# A Nanobody on Thioredoxin: Notes on an Interface

The target is thioredoxin from Candidatus Methanomassiliicoccus intestinalis, and the binder is a nanobody. Residues are numbered sequentially along each chain.

Target sequence: MSENAIEISQDNFEKITKENSKLIVDCWAPWCGPCRMMGPIIDNLAVKHAGNVVFGKLNVDDNPVISAKYGISAIPTLLLFKDGEFVTQSVGLMPENEIESWMKNYF

Starting nanobody, the first baseline: QVQLQESGGGLVQAGGSLRLSCKASGIISSIQYMTWYRQAPGKERELVALIDSGGTTFTVDSVKGRFTISRDNVQNTVYLEMNNLKPEDTAVYYCNAQSYLFKKEYWGQGTQVTVSS

Folding the sequences together gives this model.
Amino acid sequence: MSENAIEISQDNFEKITKENSKLIVDCWAPWCGPCRMMGPIIDNLAVKHAGNVVFGKLNVDDNPVISAKYGISAIPTLLLFKDGEFVTQSVGLMPENEIESWMKNYF
Amino acid sequence: QVQLQESGGGLVQAGGSLRLSCKASGIISSIQYMTWYRQAPGKERELVALIDSGGTTFTVDSVKGRFTISRDNVQNTVYLEMNNLKPEDTAVYYCNAQSYLFKKEYWGQGTQVTVSS
């Protein structure tokens, strides 16, 4: 687990979205094999983009209210927030360069 | 709730090809991903390739260009086409299915692939 990606939960979600102008949230679960592969990719991106884009991780099993709010029915899923507002999401396992290309469309 | 049966493993010389099959049965409409993993002796099990319900694929770099995952929706079967095999590809290959609905993974029994030099 990367020390730079932050744990997001129902308890801190509103605070983290409001405090960070560019936020990407990795929605995952322990039973999801592809999520375990994407986790290290997100950890690397958190370090690479430190000071610019914040990356968080959200366990969907522990946070059903957030999962329901954003209609999550497949994981891994990345949620993209800008200036405290939900912008878009991307469903599925993505390599690092694809995640970077995707987020440039919005950041 | 989902059963997986692999076939197609065996002994092959370096540079050769094999095609692995994984037939899924049971409540297969719940499957989000079908994935091939492999485990070499003394190593952790590693993801090799996956295909989602929409047909989008992912293949790890170590086998990209040599291995291709595909699916036959009529037969409910996922294939791993392995070309230009190398001794380092020697492993037990496992089929895996993931269901978001049931929040579970399902595993086949594994099929041995042995690549001789």

No binding was measured here: both the structures and the effects described below are computed by a structure prediction model.

## CDR3 and the far end of CDR2

Round 1 makes the replacement Ser99→Lys in the binder's CDR3. In the baseline, Ser99 sits near the target's Trp31 but makes only slight contact with it. Trp31 belongs to the Trp-Cys-Gly-Pro-Cys motif, the redox-active site of thioredoxins.

The replacement is predicted to diminish binding strongly, so the baseline stays. The model finds no reliable placement for the variant, which leaves no new contacts to read. A plausible reason is size and charge: lysine is much longer than serine and brings a positive charge into a spot that held a small, neutral side chain.

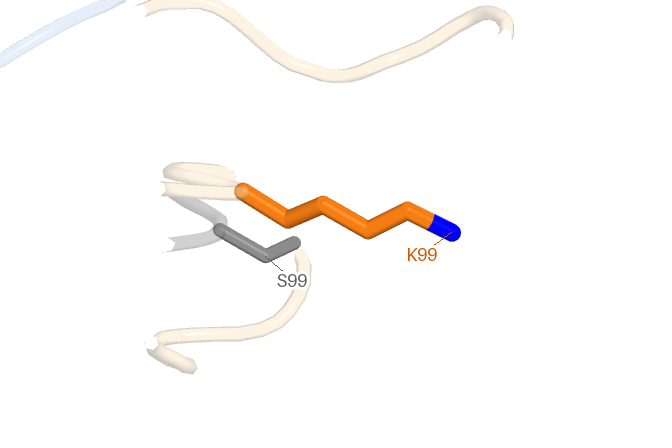
Close-up of the binder's Ser99→Lys, with the old side chain gray and the new one orange; target residues are blue where drawn, but none is close enough here. In every panel, a dashed line is a polar contact in that particular model; the description keeps to bonds found in a majority of the models.

Round 2 turns to CDR2 with Phe58→Tyr. Phe58 rests against three of the target's residues: Met37, on a helix, and Leu93 and Pro95, in a loop.

Binding is predicted to stay about the same, and the baseline is kept. Tyr58 still packs against Met37 and Leu93, though its contact with Pro95 is no longer seen. Tyrosine is phenylalanine plus a hydroxyl group, so the aromatic ring that both share probably does most of the work.

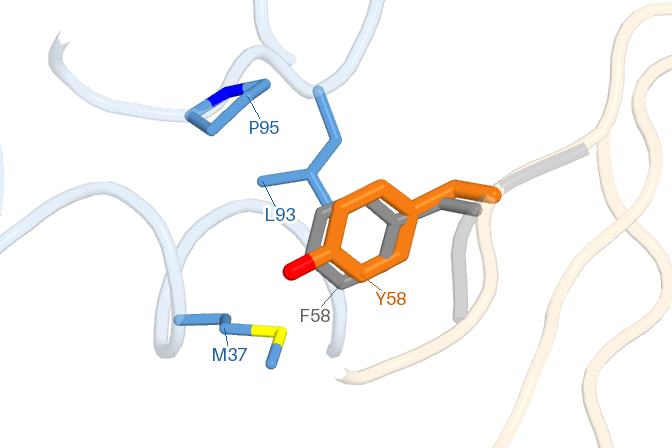
Close-up of the binder's Phe58→Tyr beside the target's Met37, Leu93 and Pro95.

In round 3 the replacement is Lys103→Pro, back in CDR3. Lys103 lies along the target's Trp31 and forms a salt bridge with the target's Asp61.

A large loss of binding is predicted, and the baseline does not change. The variant has no dependable modelled pose, so its contacts are unknown. Proline has neither the positive charge nor the length of lysine, and it also restricts the backbone; any of these could contribute.

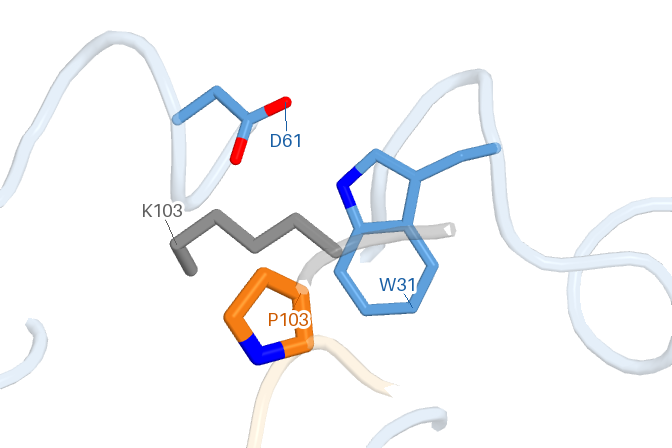
Close-up of the binder's Lys103→Pro beside the target's Trp31 and Asp61.

## CDR1 and the start of CDR2

Round 4 moves to CDR1 with Tyr33→Asp. Tyr33 packs against the target's Pro34, Ile75 and Pro76, a largely nonpolar patch.

This replacement is predicted to boost binding, and the design carrying Asp33 becomes the new baseline. Yet Asp33 makes only light contact with the target's Pro34 and Ile75. The listed contacts therefore do not explain the gain; perhaps a smaller side chain simply suits this position better than a bulky ring.

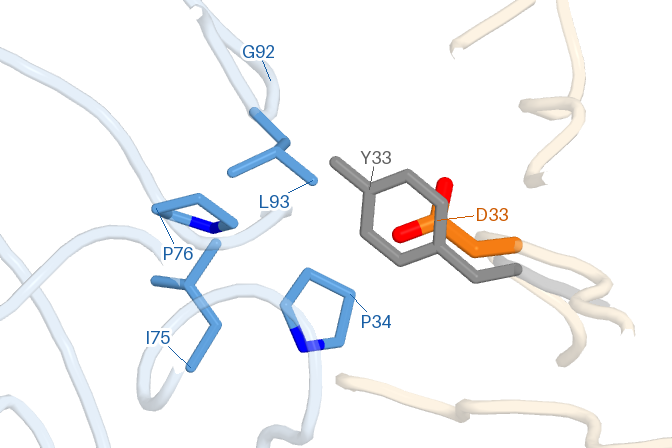
Close-up of the binder's Tyr33→Asp beside the target's Pro34, Ile75, Pro76, Gly92 and Leu93.

The neighboring residue changes in round 5: Gln32→Asn. Gln32 packs on the target's Ala74, and its side chain hydrogen-bonds to the backbone of the target's Ile75.

The model predicts essentially no change in binding, so the baseline stays. Asn32 hydrogen-bonds to the backbone of the target's Ser73 instead, while the salt bridge between the binder's Lys103 and the target's Asp61 disappears. Asparagine is shorter but carries the same amide group, which may be why one hydrogen bond can stand in for the other.

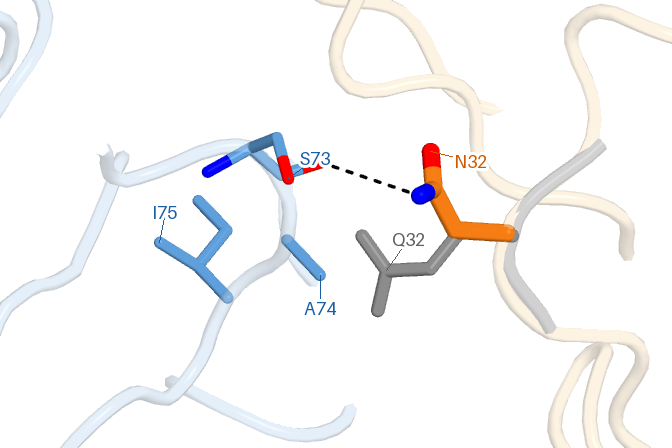
Close-up of the binder's Gln32→Asn beside the target's Ser73, Ala74 and Ile75.

Round 6 returns to CDR2 with Phe58→Ile. As before, Phe58 covers the target's Met37, Leu93 and Pro95.

Here binding is predicted to diminish, and the baseline is retained. Ile58 keeps only the contact with Leu93, although the binder's Glu105 now also packs on the target's Trp31. Isoleucine is nonpolar but smaller than phenylalanine and has no ring, so it probably covers this patch less well. That fits the near-neutral result for tyrosine.

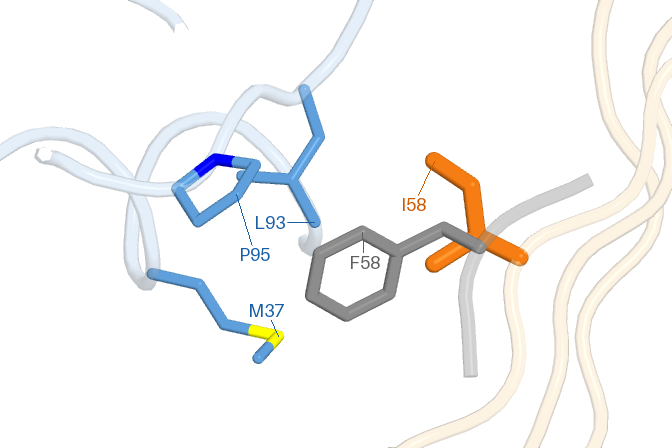
Close-up of the binder's Phe58→Ile beside the target's Met37, Leu93 and Pro95.

In round 7, Gln32→Leu alters CDR1 again. Gln32 still packs on the target's Ala74 and hydrogen-bonds to the backbone of Ile75.

The predicted effect is a strong drop in binding; the baseline remains. No trustworthy pose emerges for this variant. Leucine is close to glutamine in size, but its side chain cannot hydrogen-bond, so the lost polarity is the likelier problem. Asparagine, which keeps that polarity, is tolerated.

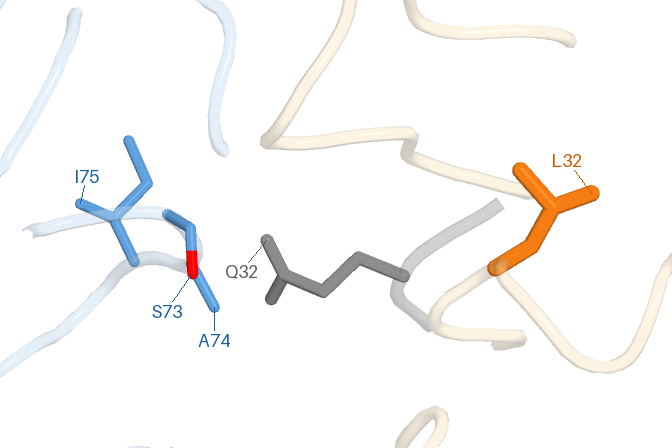
The binder's Gln32→Leu, laid onto the earlier design's pose, beside the target's Ser73, Ala74 and Ile75.

Round 8 replaces a CDR2 residue, Leu50→Tyr. In the current baseline, Leu50 packs on the target's Pro34.

The replacement is predicted to boost binding, and Tyr50 joins Asp33 in the new baseline. Tyr50 packs on the target's Pro34, Gly92 and Leu93, and its side chain hydrogen-bonds to the backbone of Leu93. Elsewhere, Phe58 reaches the target's Met94, and Glu105 packs on Trp31 and hydrogen-bonds to the backbone of Gly33, while Tyr100 loses its hydrogen bond to the backbone of Ile72. Tyrosine is larger than leucine and has a hydroxyl group, which probably lets it both pack and hydrogen-bond here.

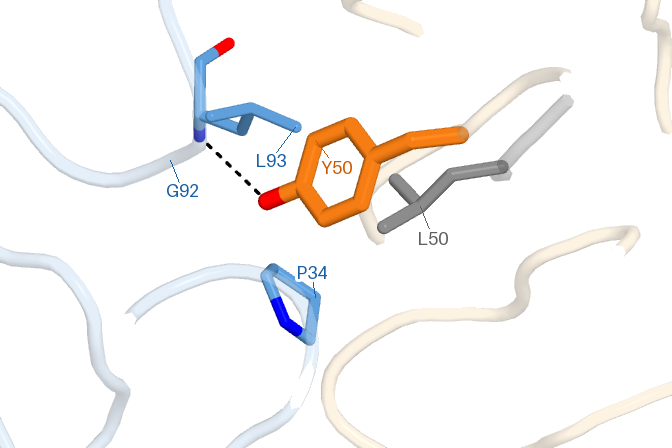
Close-up of the binder's Leu50→Tyr beside the target's Pro34, Gly92 and Leu93.

Round 9 makes the replacement Asp33→Tyr, restoring the starting residue in the presence of Tyr50. Asp33 lightly touches the target's Pro34 and Ile75.

Binding is predicted to diminish strongly, so Asp33 stays in the baseline. Tyr33 does gain a side-chain hydrogen bond to the backbone of the target's Ile75, and the binder's Tyr100 recovers its own to Ile72. Against that, Phe58 loses Met94, Gln98 loses Pro34, and Glu105 loses its hydrogen bond to Gly33. One reading is that the bulky ring disturbs neighboring contacts, but the mixed tally does not settle it.

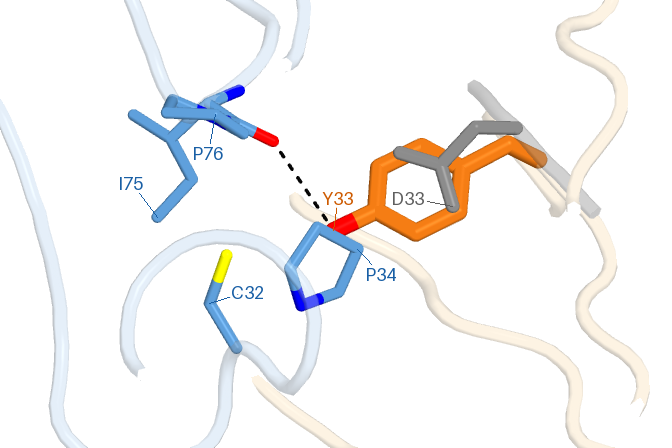
Close-up of the binder's Asp33→Tyr beside the target's Cys32, Pro34, Ile75 and Pro76.

## All three loops together

Round 10 combines four replacements: Gln32→Asn in CDR1, Tyr50→Asp in CDR2, and Leu101→Arg and Lys104→Arg in CDR3. Gln32 and Tyr50 make the contacts already described for them. Leu101 has no steady contact with the target, and Lys104 only grazes Trp31.

Together they are predicted to boost binding, and all four enter the new baseline. Asn32 lies lightly against the target's Ser73 and Ala74, Asp50 packs on Pro34, Arg101 still has no steady contact, and Arg104 grazes Trp31. Asp33 now packs on the target's Pro34, and Tyr100 regains its hydrogen bond to the backbone of Ile72. However, Gln98 loses Pro34, Glu105 loses Trp31, and the salt bridge from Lys103 to Asp61 is gone. These contacts do not clearly explain the gain, and no single replacement can be credited with it.

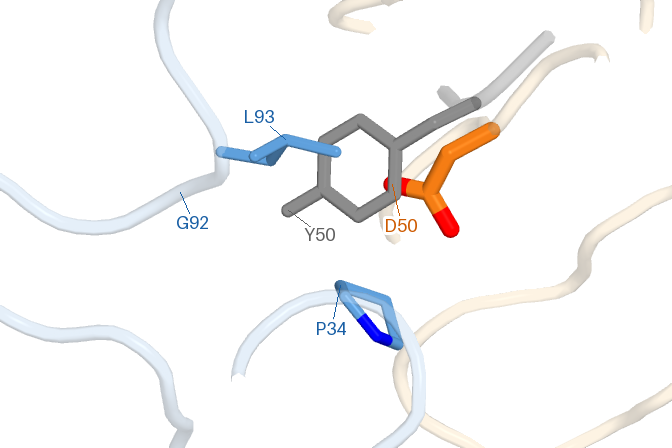
Close-up of the binder's Tyr50→Asp, from round 10, beside the target's Pro34, Gly92 and Leu93.

Round 11 also changes four residues: Asp33→Thr, Phe58→Met, Tyr100→Trp and Lys103→Arg. Asp33 packs on the target's Pro34. Phe58 covers Met37, Leu93, Met94 and Pro95. Tyr100 packs on Trp31, Ile72, Ser73, Ala74 and Ile75 and hydrogen-bonds to the backbone of Ile72. Lys103 packs on Trp31.

The set is predicted to diminish binding strongly, and none of it is carried forward. Thr33 only brushes Ser73 and Ala74, and Met58 only brushes Leu93. Trp100 spreads further, adding Val60 and Ser67, but lacks the hydrogen bond to Ile72. Arg103 gains a salt bridge and a hydrogen bond with Asp61, and Glu105 regains its hydrogen bond to Gly33. Weaker cover from residue 58 may contribute, since methionine has no aromatic ring, but the four effects cannot be separated.

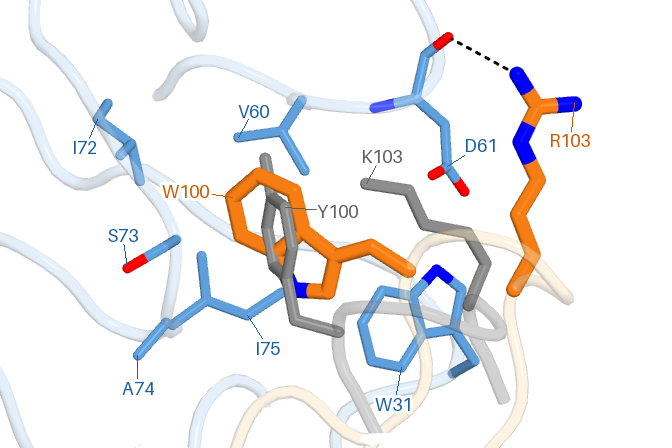
Close-up of the binder's Tyr100→Trp and Lys103→Arg beside the target's Trp31, Val60, Asp61, Ile72, Ser73, Ala74 and Ile75.

The replacements in round 12 are Asn32→Phe, Asp50→Gly, Ser99→Glu and Arg104→Tyr. Asn32 touches the target's Ser73 and Ala74 lightly, Asp50 packs on Pro34, and Ser99 and Arg104 both sit at the margin of Trp31.

A large loss of binding is predicted, leaving the baseline as it was. With no credible pose, the new contacts cannot be described. Asn32→Phe removes a polar group and Ser99→Glu adds bulk and charge, so either could hurt, but the blame cannot be assigned.

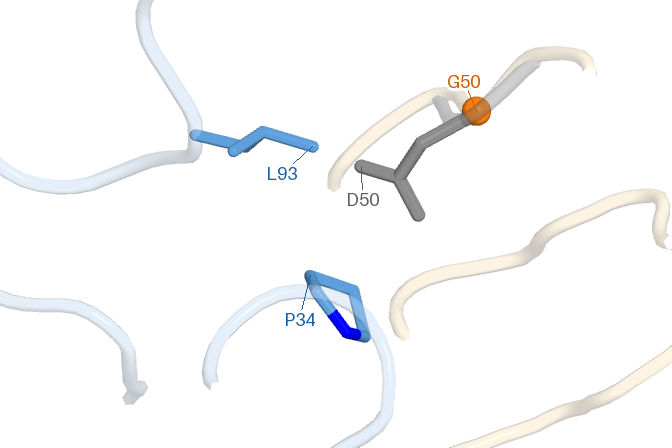
The binder's Asp50→Gly, laid onto the earlier design's pose, beside the target's Pro34 and Leu93.

## CDR3 and CDR1 on the current baseline

In round 13, Glu105→Tyr changes the end of CDR3. Glu105 forms a salt bridge with the target's Arg36, on the helix after the active-site motif.

The prediction is a strong loss of binding, and Glu105 is kept. The model offers no firm pose for the variant. Tyrosine carries no negative charge to pair with Arg36, which is probably a large part of the problem.

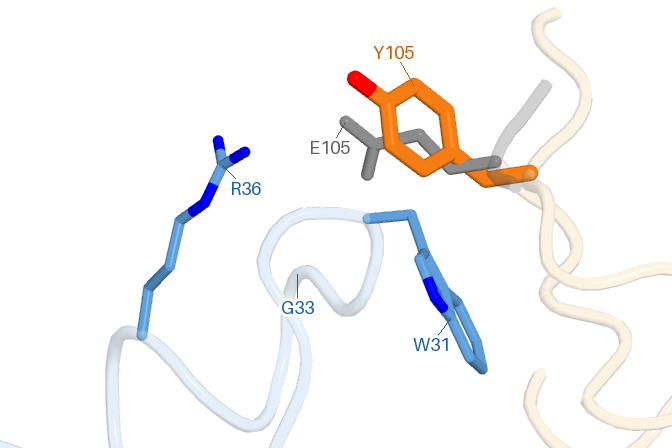
Close-up of the binder's Glu105→Tyr beside the target's Trp31, Gly33 and Arg36.

Round 14 repeats Ser99→Lys, now on the round 10 baseline. Ser99 again makes only marginal contact with the target's Trp31.

As in round 1, binding is predicted to fall sharply, and the baseline holds. Again there is no reliable pose. The earlier inference still fits: this spot seems to have little room for a long, charged side chain.

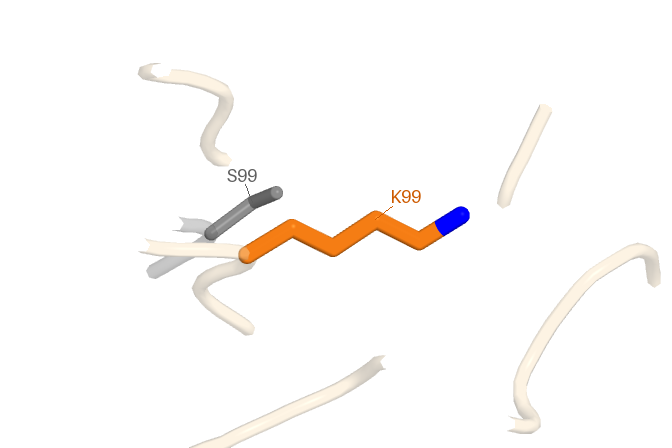
Close-up of the binder's Ser99→Lys on the round 10 baseline, with no target residue close enough to be drawn.

Round 15 repeats Asp33→Tyr on the same baseline, where Asp33 packs on the target's Pro34.

The replacement is predicted to diminish binding strongly, and Asp33 stays. Tyr33 packs on the target's Gly92 instead. Asn32 gains a hydrogen bond to the backbone of Ser73, and Leu47, in the framework, gains contact with Leu93. These gains do not explain the loss, though a poor fit for the bulky ring remains plausible.

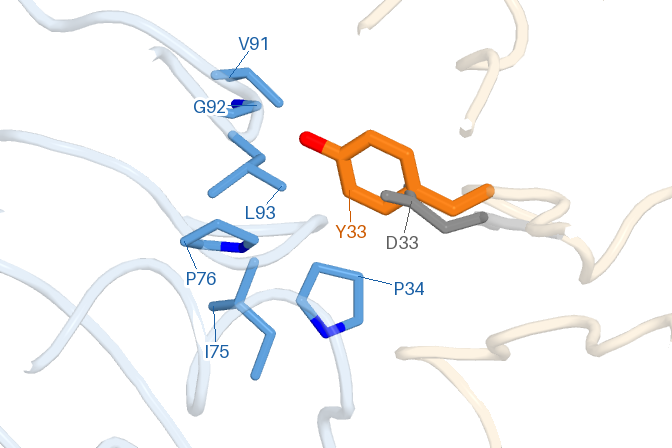
Close-up of the binder's Asp33→Tyr beside the target's Pro34, Ile75, Pro76, Val91, Gly92 and Leu93.

Round 16 repeats Lys103→Pro. Lys103 now packs on the target's Trp31 without the salt bridge to Asp61.

Once more a strong loss of binding is predicted, and the baseline is unchanged. No dependable pose is found. Because the salt bridge was already absent, its loss cannot be the reason here; lysine's length or proline's stiffness may matter more.

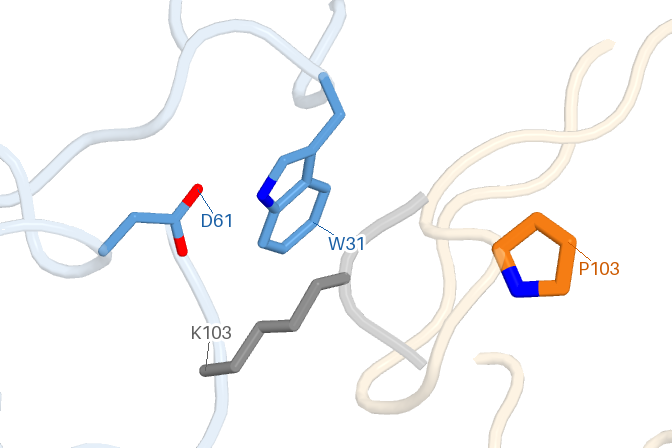
The binder's Lys103→Pro, laid onto the earlier design's pose, beside the target's Trp31 and Asp61.

The best design overall is the one from round 10. It differs from the start by Gln32→Asn, Tyr33→Asp, Leu50→Asp, Leu101→Arg and Lys104→Arg, and is predicted to bind far more strongly.

Final nanobody: QVQLQESGGGLVQAGGSLRLSCKASGIISSINDMTWYRQAPGKERELVADIDSGGTTFTVDSVKGRFTISRDNVQNTVYLEMNNLKPEDTAVYYCNAQSYRFKREYWGQGTQVTVSS

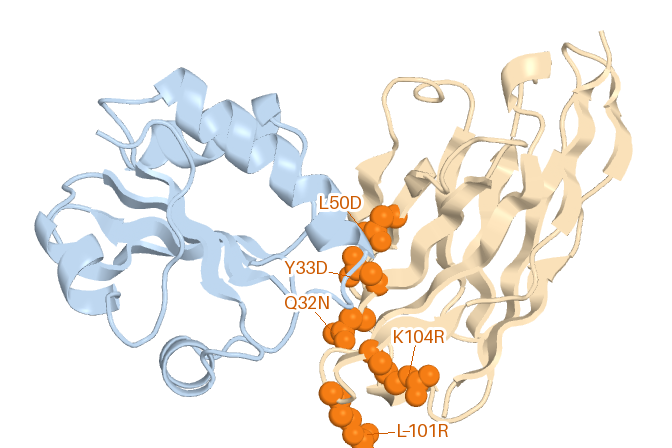
The whole final complex, with the target pale blue, the binder pale orange, and the side chains that differ from the start shown as orange spheres.

## What this target wants from a binder

The predictions favor an aromatic ring at position 58, over the target's Met37, Leu93 and Pro95. Phenylalanine and tyrosine serve about equally, and isoleucine is worse. Tyr100 makes the broadest contact, from Trp31 to Ile75, and is best kept, though tryptophan was tried only alongside other changes.

Position 105 calls for a negative charge facing the target's Arg36. Lys103 should stay lysine against Trp31, and proline should be avoided; arginine remains unresolved. Position 99 favors the small serine over lysine.

In CDR1, position 32 favors a polar amide, glutamine or asparagine, over leucine. Position 33 favors aspartate over tyrosine on every baseline tried, even when tyrosine makes more contacts. Position 50 accepts tyrosine, which is predicted to improve on leucine, and aspartate as part of a successful set. The arginines at 101 and 104 belong to that same set, so their own value is unknown.

The broader lesson is to match each side chain to its local surroundings. Adding contacts does not reliably improve the predicted binding.